The target is the histidine kinase domain of the Bacillus subtilis sensor kinase YbdK.

Target sequence: KLRHDINTPLTALRLQLFYLEDQCHGQAVFESLYQQIEYISELTNEFNLYSAETLESSYIVNEEVRLNELLETAVKKWDYLYSMSGIELHYKPADQDVIWMSNTLWMERLFDNIFQNTLRHSKAKKMEVTIEHGDVFIRDDGIGFDRNESSEGLGLKIIEDTCRLLAITYELHTNDNGTGFLFSKE

Starting nanobody, numbered sequentially along the chain: QVQLQQSGGGLVQAGGSLRLSCAASGRSSKLFTVGWFRQAPGKEREFVGGITRIGGETTYADSVRGRFTISRDDAKATVYLQMNSLKPEDTAVYYCATRRGGPVDLSNLDYAIWGQGTQVTVSS

Co-folded model of the target and the binder:
């Protein structure tokens, strides 16, 4: 609850800062503000990780999650930031909506972590989000990431723990030609 | 959990072709990254090649590159190993292997689930 109350304003502030920086072009104060937002975001992510393990089954309410709508909302949330970073963000919904029995808030957090990792680390020029055969694919064409780096390892642990909590199976493939995630629910 | 059912194989003349299949069954009908291995009599098991679920990226051992092709049909949860230009040195028991999710490095993946094995014999 406290973590949600912090993450939502942080995401809004980040988007507002990118918009303002675009209009104000190149002011150094924005770099300092971005660094402070990133720091708070990292602390909040660490806190969310610990809380997810303690809030496991007693707080997770399964509901119908419509993947086309969920991913459309997520892509719209990140579209401006990706555009500002020179990353083309493409979304291909499923022809027929795919419904998972899951949790909207935790799935939004899962995908937000992926979008943030690509933005910070990938040096990608393109990212594609697709729904194929009932599964979610998210791929970039960046340089990949090093699983042994502590900051990237922490982000991966959050993805692993969130997937475990939601009973979502994931696959991660990363190399010099990009990083890809697959999310599947049985 | 997931079980791997192999099919194909048999006896073939040198220069011939065979196609092996590896299909997911059991409680889960989804197949993620798959590796192919082989073990000749008296030798250690060796990696032949693999294919990722994401993007269908393939990797092959040098000894089979250009002759073997791995493909997948995700609707059937099946991975295929097409072996062409077979040599007597390719004689071995072939295994497919997978694991349930996680980060993937085809050559260094800890495969936890193995098929039963399929004998391939190439006569000269």
């Amino acid at each position: 609850k406290l973590r949600h109350d912090i993450n939502t304003p942080l995401t809004a502030l980040r988007l507002q800062l990118f918009y303002l920086e675009d209009q104000c072009h190149g002011q150094a104060v924005f770099e300092s503000l971005y660094q402070q937002i990133e720091y708070i975001s990292e602390l909040t992510n660490e806190f969310n990780l610990y809380s997810a393990e303690t809030l496991e089954s007693s707080y997770i309410v399964n509901e119908e999650v419509r993947l086309n709508e969920l991913l459309e909302t997520a892509v719209k949330k990140w579209d401006y930031l990706y555009s500002m970073s020179g990353i083309e963000l493409h979304y291909k919904p499923a022809d027929q909506d795919v419904i998972w029995m899951s949790n909207t808030l935790w799935m939004e957090r899962l995908f937000d972590n992926i979008f943030q990792n690509t933005l910070r680390h990938s040096k990608a020029k393109k990212m594609e989000v697709t729904i194929e055969h009932g599964d979610v694919f998210i791929r970039d064409d960046g340089i990949g990431f090093d699983r042994n780096e502590s900051s990237e390892g922490l982000g991966l642990k959050i993805i692993e723990d969130t997937c475990r909590l939601l009973a979502i199976t994931y696959e991660l493939h990363t190399n010099d030609n990009g990083t890809g995630f697959l999310f599947s629910k049985e | 959990q997931v079980q791997l059912q192999q099919s194909g194989g048999g006896l073939v003349q040198a220069g011939g072709s065979l196609r092996l299949s590896c299909a997911a069954s059991g409680r889960s009908s989804k197949l993620f990254t798959v590796g192919w291995f082989r073990q000749a009599p008296g030798k250690e098991r060796e990696f032949v090649g693999g294919i990722t679920r994401i993007g269908g990226e393939t990797t092959y051992a040098d000894s089979v590159r250009g002759r073997f092709t791995i493909s997948r049909d995700d609707a059937k949860a099946t991975v295929y190993l097409q072996m062409n230009s077979l040599k007597p040195e390719d004689t071995a028991v072939y295994y497919c292997a997978t694991r349930r999710g996680g980060p993937v490095d085809l050559s260094n993946l800890d495969y936890a689930i193995w098929g039963q094995g399929t004998q391939v014999t190439v006569s000269s």

All structures here are computer models, and every effect on binding is predicted from them rather than measured.

The first design makes the swap G101T in CDR3, where the glycine just brushes target T169 and Y170. Its predicted binding underperforms the starting nanobody, which remains our template, the best design so far. The threonine hydrogen-bonds to the backbone of target Y170, so the contacts don't explain the loss; perhaps the loop needs glycine's flexibility.

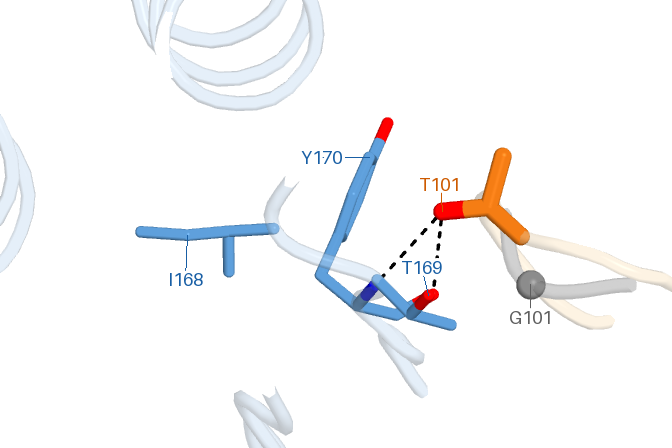
G101T beside target I168, T169 and Y170, with the old side chain gray, the new one orange and target residues blue. In every panel, a dashed line is a polar contact in that particular model; some don't hold up in repeat predictions, and the text doesn't count them.

Next, I54V comes with P103I. In CDR2, I54 rests on target R139, E171 and G180 through L182, while P103 in CDR3 meets R147 and Y170. The variant is predicted to be a better binder and becomes the template. V54 keeps most of that patch and adds a backbone hydrogen bond to target E171, while I103 reaches R147, L156 and L172. Either a neater fit against the strands or more hydrophobic contact could be responsible.

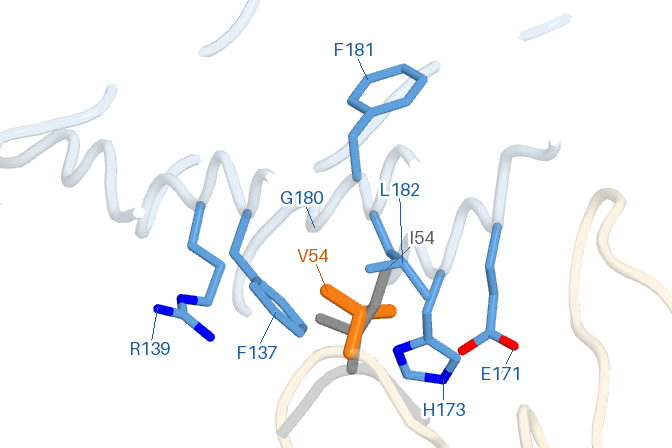
I54V among target R139, E171, F181 and L182.

G55A and R100N change residues that, in this template, only graze target R139 and T169, respectively. With these swaps the modelled interaction is reinforced, and both carry forward. A55 lightly touches target H173, N100 stays near T169, and the binder's V54 gains a backbone hydrogen bond to target R139. The benefit may be indirect, through how the loops settle.

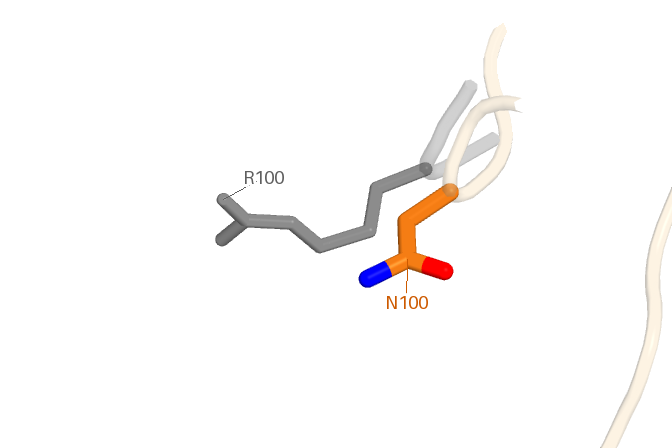
R100N, with no target residue close enough to be drawn.

I103M and V104K alter CDR3 where I103 contacts target R147, L156 and L172, and V104 lies against E171 while pairing with the backbone of L172. Predicted affinity drops sharply relative to the template. M103 retains only target R147, and K104 moves to T174. Losing both the leucine contacts and that backbone pairing is a plausible cause.

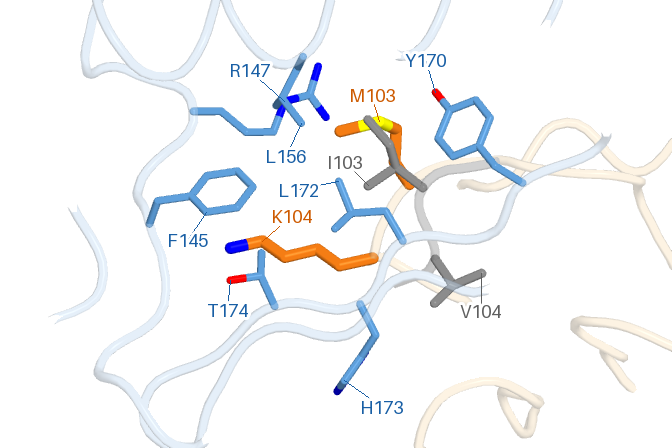
I103M and V104K near target R147, L156, L172 and T174.

The next design combines T33K and R53W. Both original residues hydrogen-bond to target E171, and R53 also forms a salt bridge with D135 and leans on F137 and L182. Binding is expected to be far looser than the template's. The variant cannot be placed reliably, so I can only suspect that these bulkier side chains disrupt the polar anchors of CDR1 and CDR2.

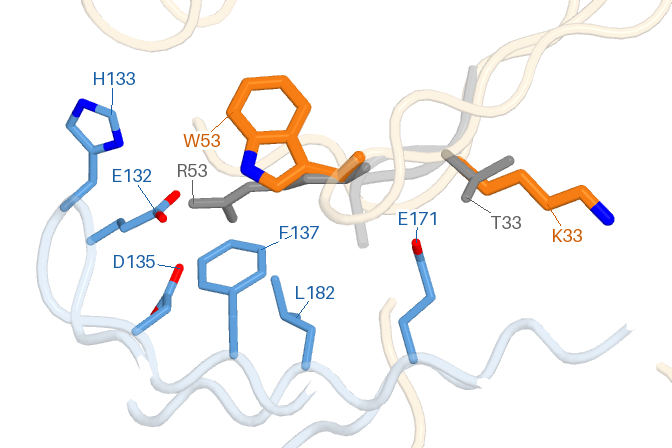
R53W and T33K laid onto the earlier design's pose, near target D135, F137, E171 and L182.

E57M replaces a CDR2 glutamate that hydrogen-bonds to target H173 and N175, while G101L replaces the glycine skimming target T169 through E171. In predicted binding, the pair falls far short of the template. No trustworthy pose emerges; lost hydrogen bonds and a crowded CDR3 are both possible reasons.

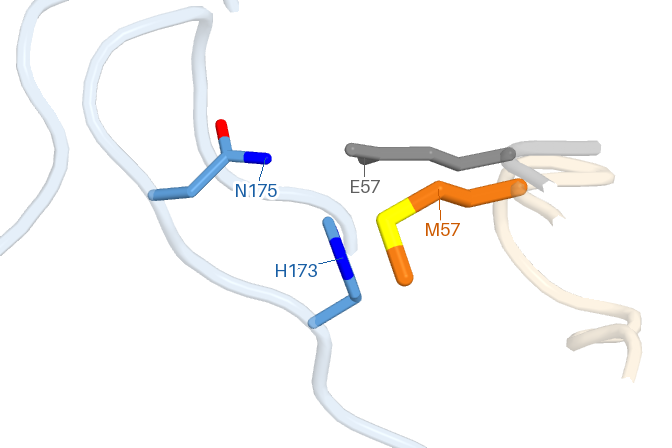
E57M beside target H173 and N175.

G101I and V104L change that same glycine and the valine paired with the backbone of target L172. This variant is modelled as a much worse binder. I101 lies against target T169 and L104 against E171, but binder positions 102 and 104 both lose their backbone bonds to L172. The added bulk probably pulls the loop out of alignment with the target strand.

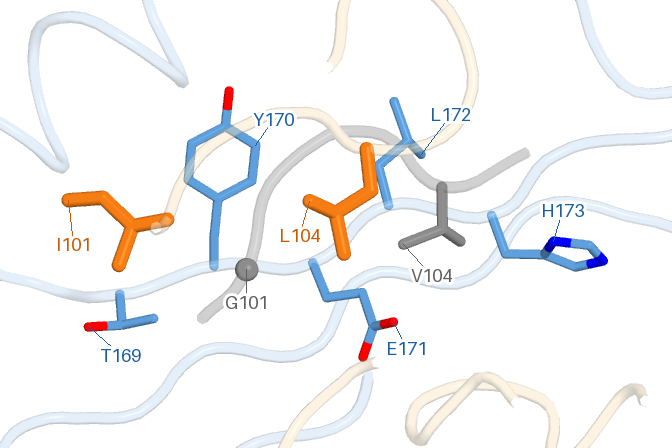
V104L and G101I along target T169 through H173.

A55Y and I103W put aromatics where alanine grazes target H173 and isoleucine contacts R147, L156 and L172. The predicted strength of the interaction is essentially undisturbed, and the template stays. Y55 hydrogen-bonds to the backbones of target D140, T179 and G180, while W103 spreads over F145 through R147, L172 and T174. Binder V54 loses its packing against target E171, but the contacts don't really explain why so much new surface brings no gain.

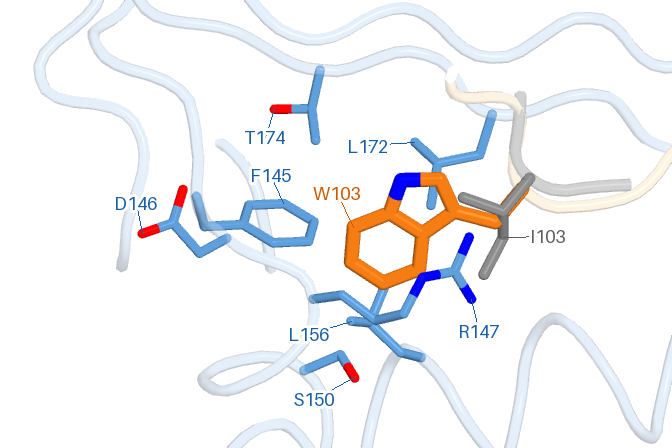
I103W among target F145, D146, R147, L172 and T174.

Now take G102N with I103T. G102 pairs with the backbones of target Y170 and L172, and I103 sits against R147, L156 and L172. Computed affinity decreases relative to the template. The pairing slips by one residue, so binder G101 now bonds to target Y170 and T103 to L172. That leaves N102 facing target R147 and L172, where a polar amide may be a poor substitute for isoleucine.

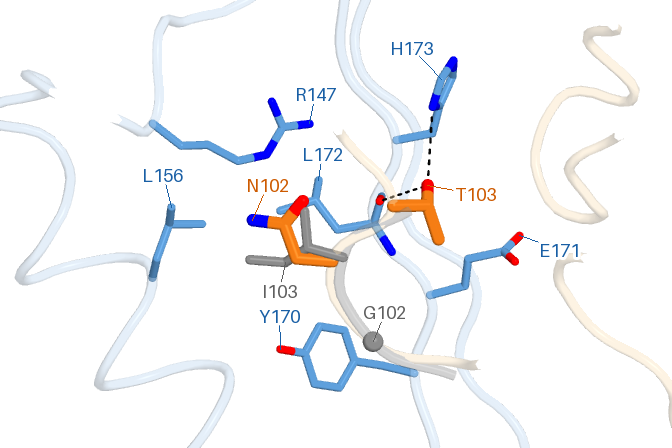
I103T and G102N near target R147, E171, L172 and H173.

V54I alone restores the starting residue at a position whose backbone bonds to target R139 and E171, and which rests against E171, H173 and G180 through L182. The prediction is a much looser binder than the template. I54 loses both contacts with target E171, and the neighbouring R53 comes away from target F137. One extra carbon seems to be more than this site comfortably holds.

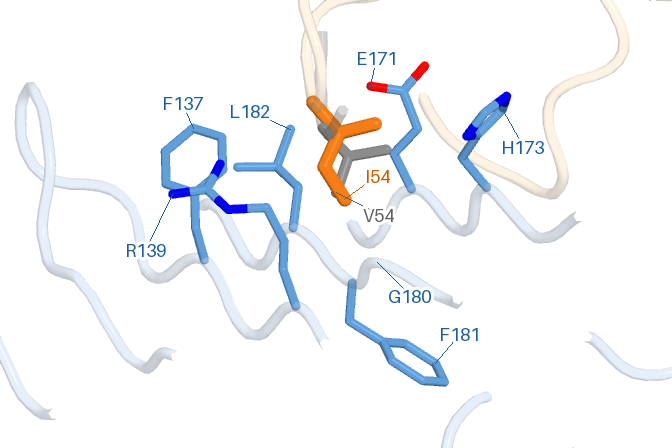
V54I among target F137, R139, E171, H173 and L182.

G102L gives a side chain to the glycine paired with target Y170 and L172. The variant outperforms the template in predicted binding and takes its place. L102 settles on target L172, while binder G101 takes over both backbone bonds and I103 replaces V104 in pairing with L172. The slip resembles that of the G102N design, but here it presents a hydrophobic side chain to the target's leucine, which likely explains the gain.

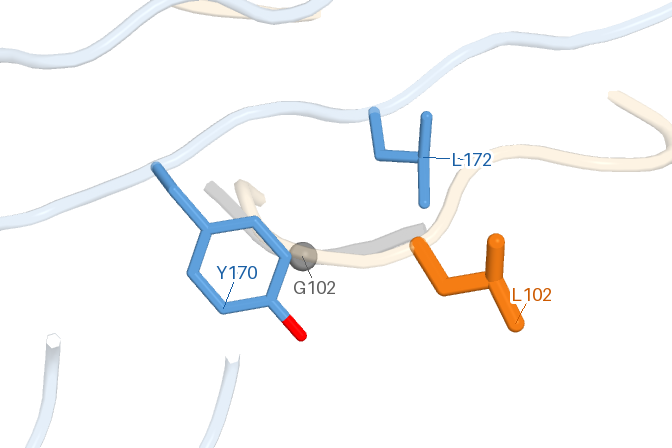
G102L beside target Y170 and L172.

On this template, R53N and V104F replace the arginine bridging to target D135 and a valine that now only brushes R147 and H173. The variant is predicted to be a far worse binder, and its placement is uncertain. Both designs that remove R53 fare this way, which points to the salt bridge, though neither isolates it.

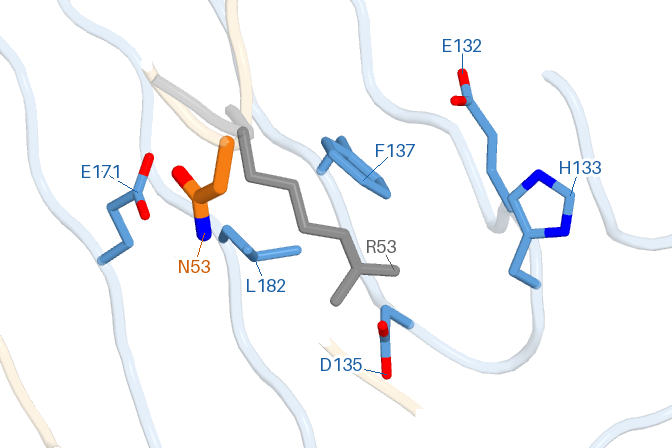
R53N laid onto the earlier design's pose, near target D135, E171 and L182.

I103K changes a residue now lying against target E171 and H173 and paired with the backbone of L172. The swap severely undermines the modelled interaction. K103 scarcely reaches target L156 and L172, and binder G101 and L102 both lose their hold on L172. Despite the nearby glutamate, a long, charged side chain appears to unseat this stretch of CDR3.

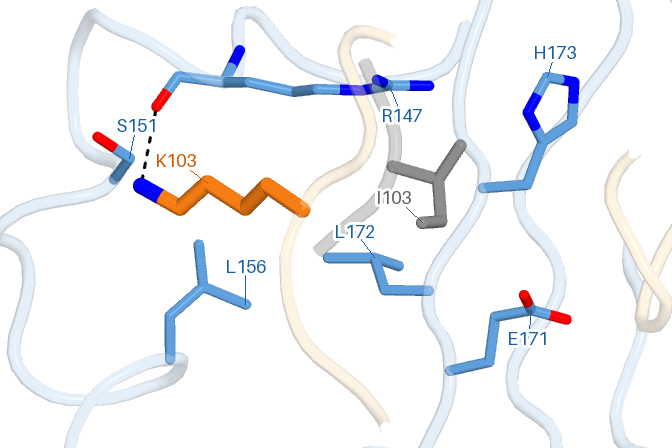
I103K near target L156, E171, L172 and H173.

G101R replaces the glycine whose backbone now pairs with target Y170 and L172. Predicted affinity falls far below the template's. The arginine only grazes Y170, and the pairing is gone. Every replacement tried at 101 has been part of a losing design, suggesting that this close approach needs glycine's small size or flexibility.

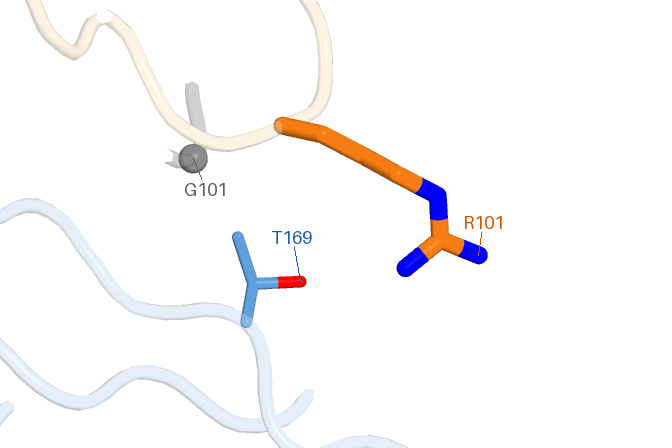
G101R near target T169, with the old binder laid onto the new pose.

T52K and L102I change residues resting on target H173 and L172, respectively. The variant is expected to bind far more loosely than the template. There is no dependable pose to interpret; lysine may fit poorly against the histidine, but the isoleucine could also contribute.

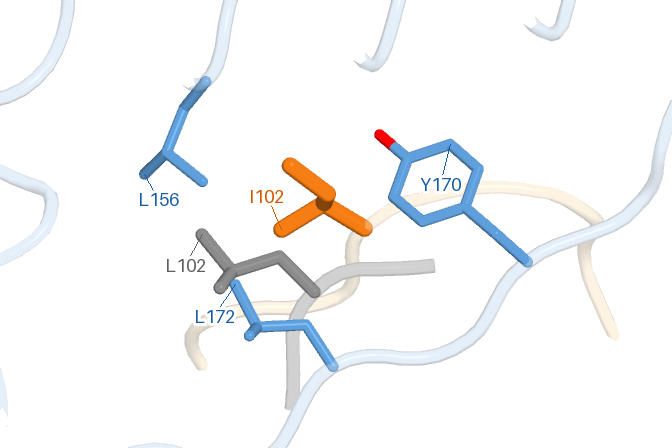
L102I near target L156, Y170 and L172.

K30R comes with L102V. In CDR1, K30 forms a salt bridge with target D135 and a hydrogen bond with S184, while L102 in CDR3 contacts L172. Predicted binding parallels the template's, so neither swap is kept. R30 preserves both bonds and also reaches target H133 and E186, and V102 touches R147, L156 and L172. Retaining the charge at one site and the hydrophobicity at the other seems sufficient.

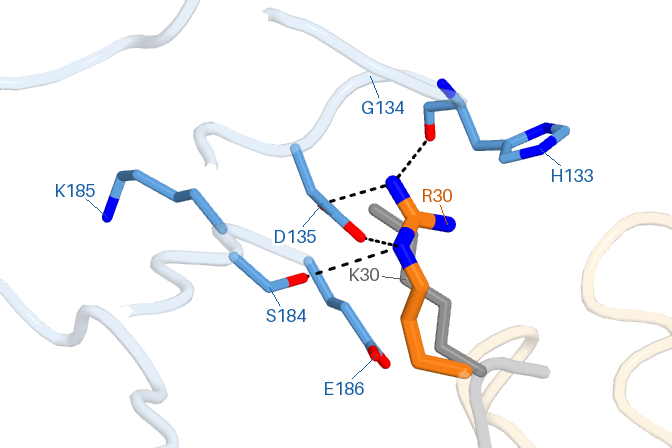
K30R among target H133, D135, S184 and E186.

V54I and N100R restore two starting residues, where valine sits on target E171 and G180 through L182, and asparagine on T169. The model makes this a much worse binder than the template. R100 forms a salt bridge with target E186 and I54 touches more of the sheet, so the contacts don't explain the drop. Since V54I also lost ground alone, crowding at 54 is my suspicion.

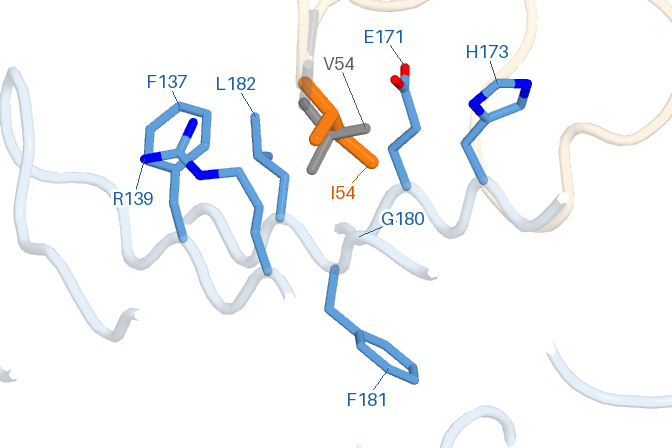
V54I against target R139, E171, H173, F181 and L182.

The best design overall carries I54V, G55A, R100N, G102L and P103I. It has a confidently modelled interface and is predicted to bind far better than the starting nanobody.

Final sequence: QVQLQQSGGGLVQAGGSLRLSCAASGRSSKLFTVGWFRQAPGKEREFVGGITRVAGETTYADSVRGRFTISRDDAKATVYLQMNSLKPEDTAVYYCATRNGLIVDLSNLDYAIWGQGTQVTVSS

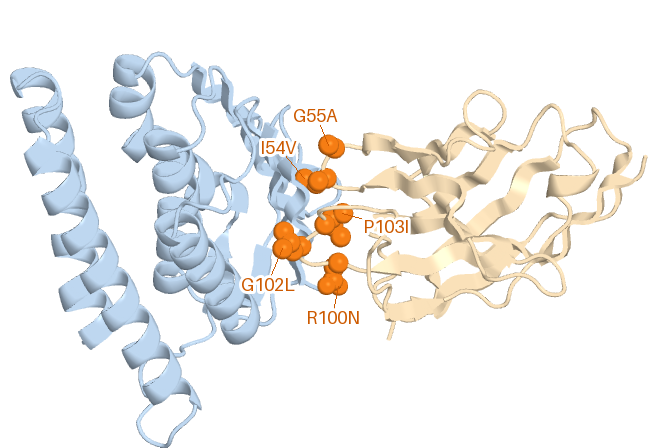
The final complex, with the target pale blue, the binder pale orange and side chains that differ from the start as orange spheres.

For this target, the predictions favor a CDR3 that pairs backbone to backbone with the strand carrying Y170 and L172. On the binder, that means glycine at 101, an aliphatic residue at 102 and isoleucine at 103. Leucine at 102 is the one improvement seen as a lone swap, and valine does about as well alongside K30R.

In CDR1 and CDR2, they favor positive side chains at 30 and 53 facing target D135, and a compact valine at 54 against G180 through L182. The binder's T33 bonds to target E171, its T52 and E57 meet H173, and its E57 also bonds to N175; these look worth keeping, though none was changed alone. Binder F32, never varied, covers target T169, L182 and S184.

The predictions argue against any side chain at 101, lysine at 103 and isoleucine at 54, and less directly against removing R53 or enlarging V104. Extra contacts alone do not reliably raise predicted affinity, so preserve the backbone pairing and close fit before adding bulk.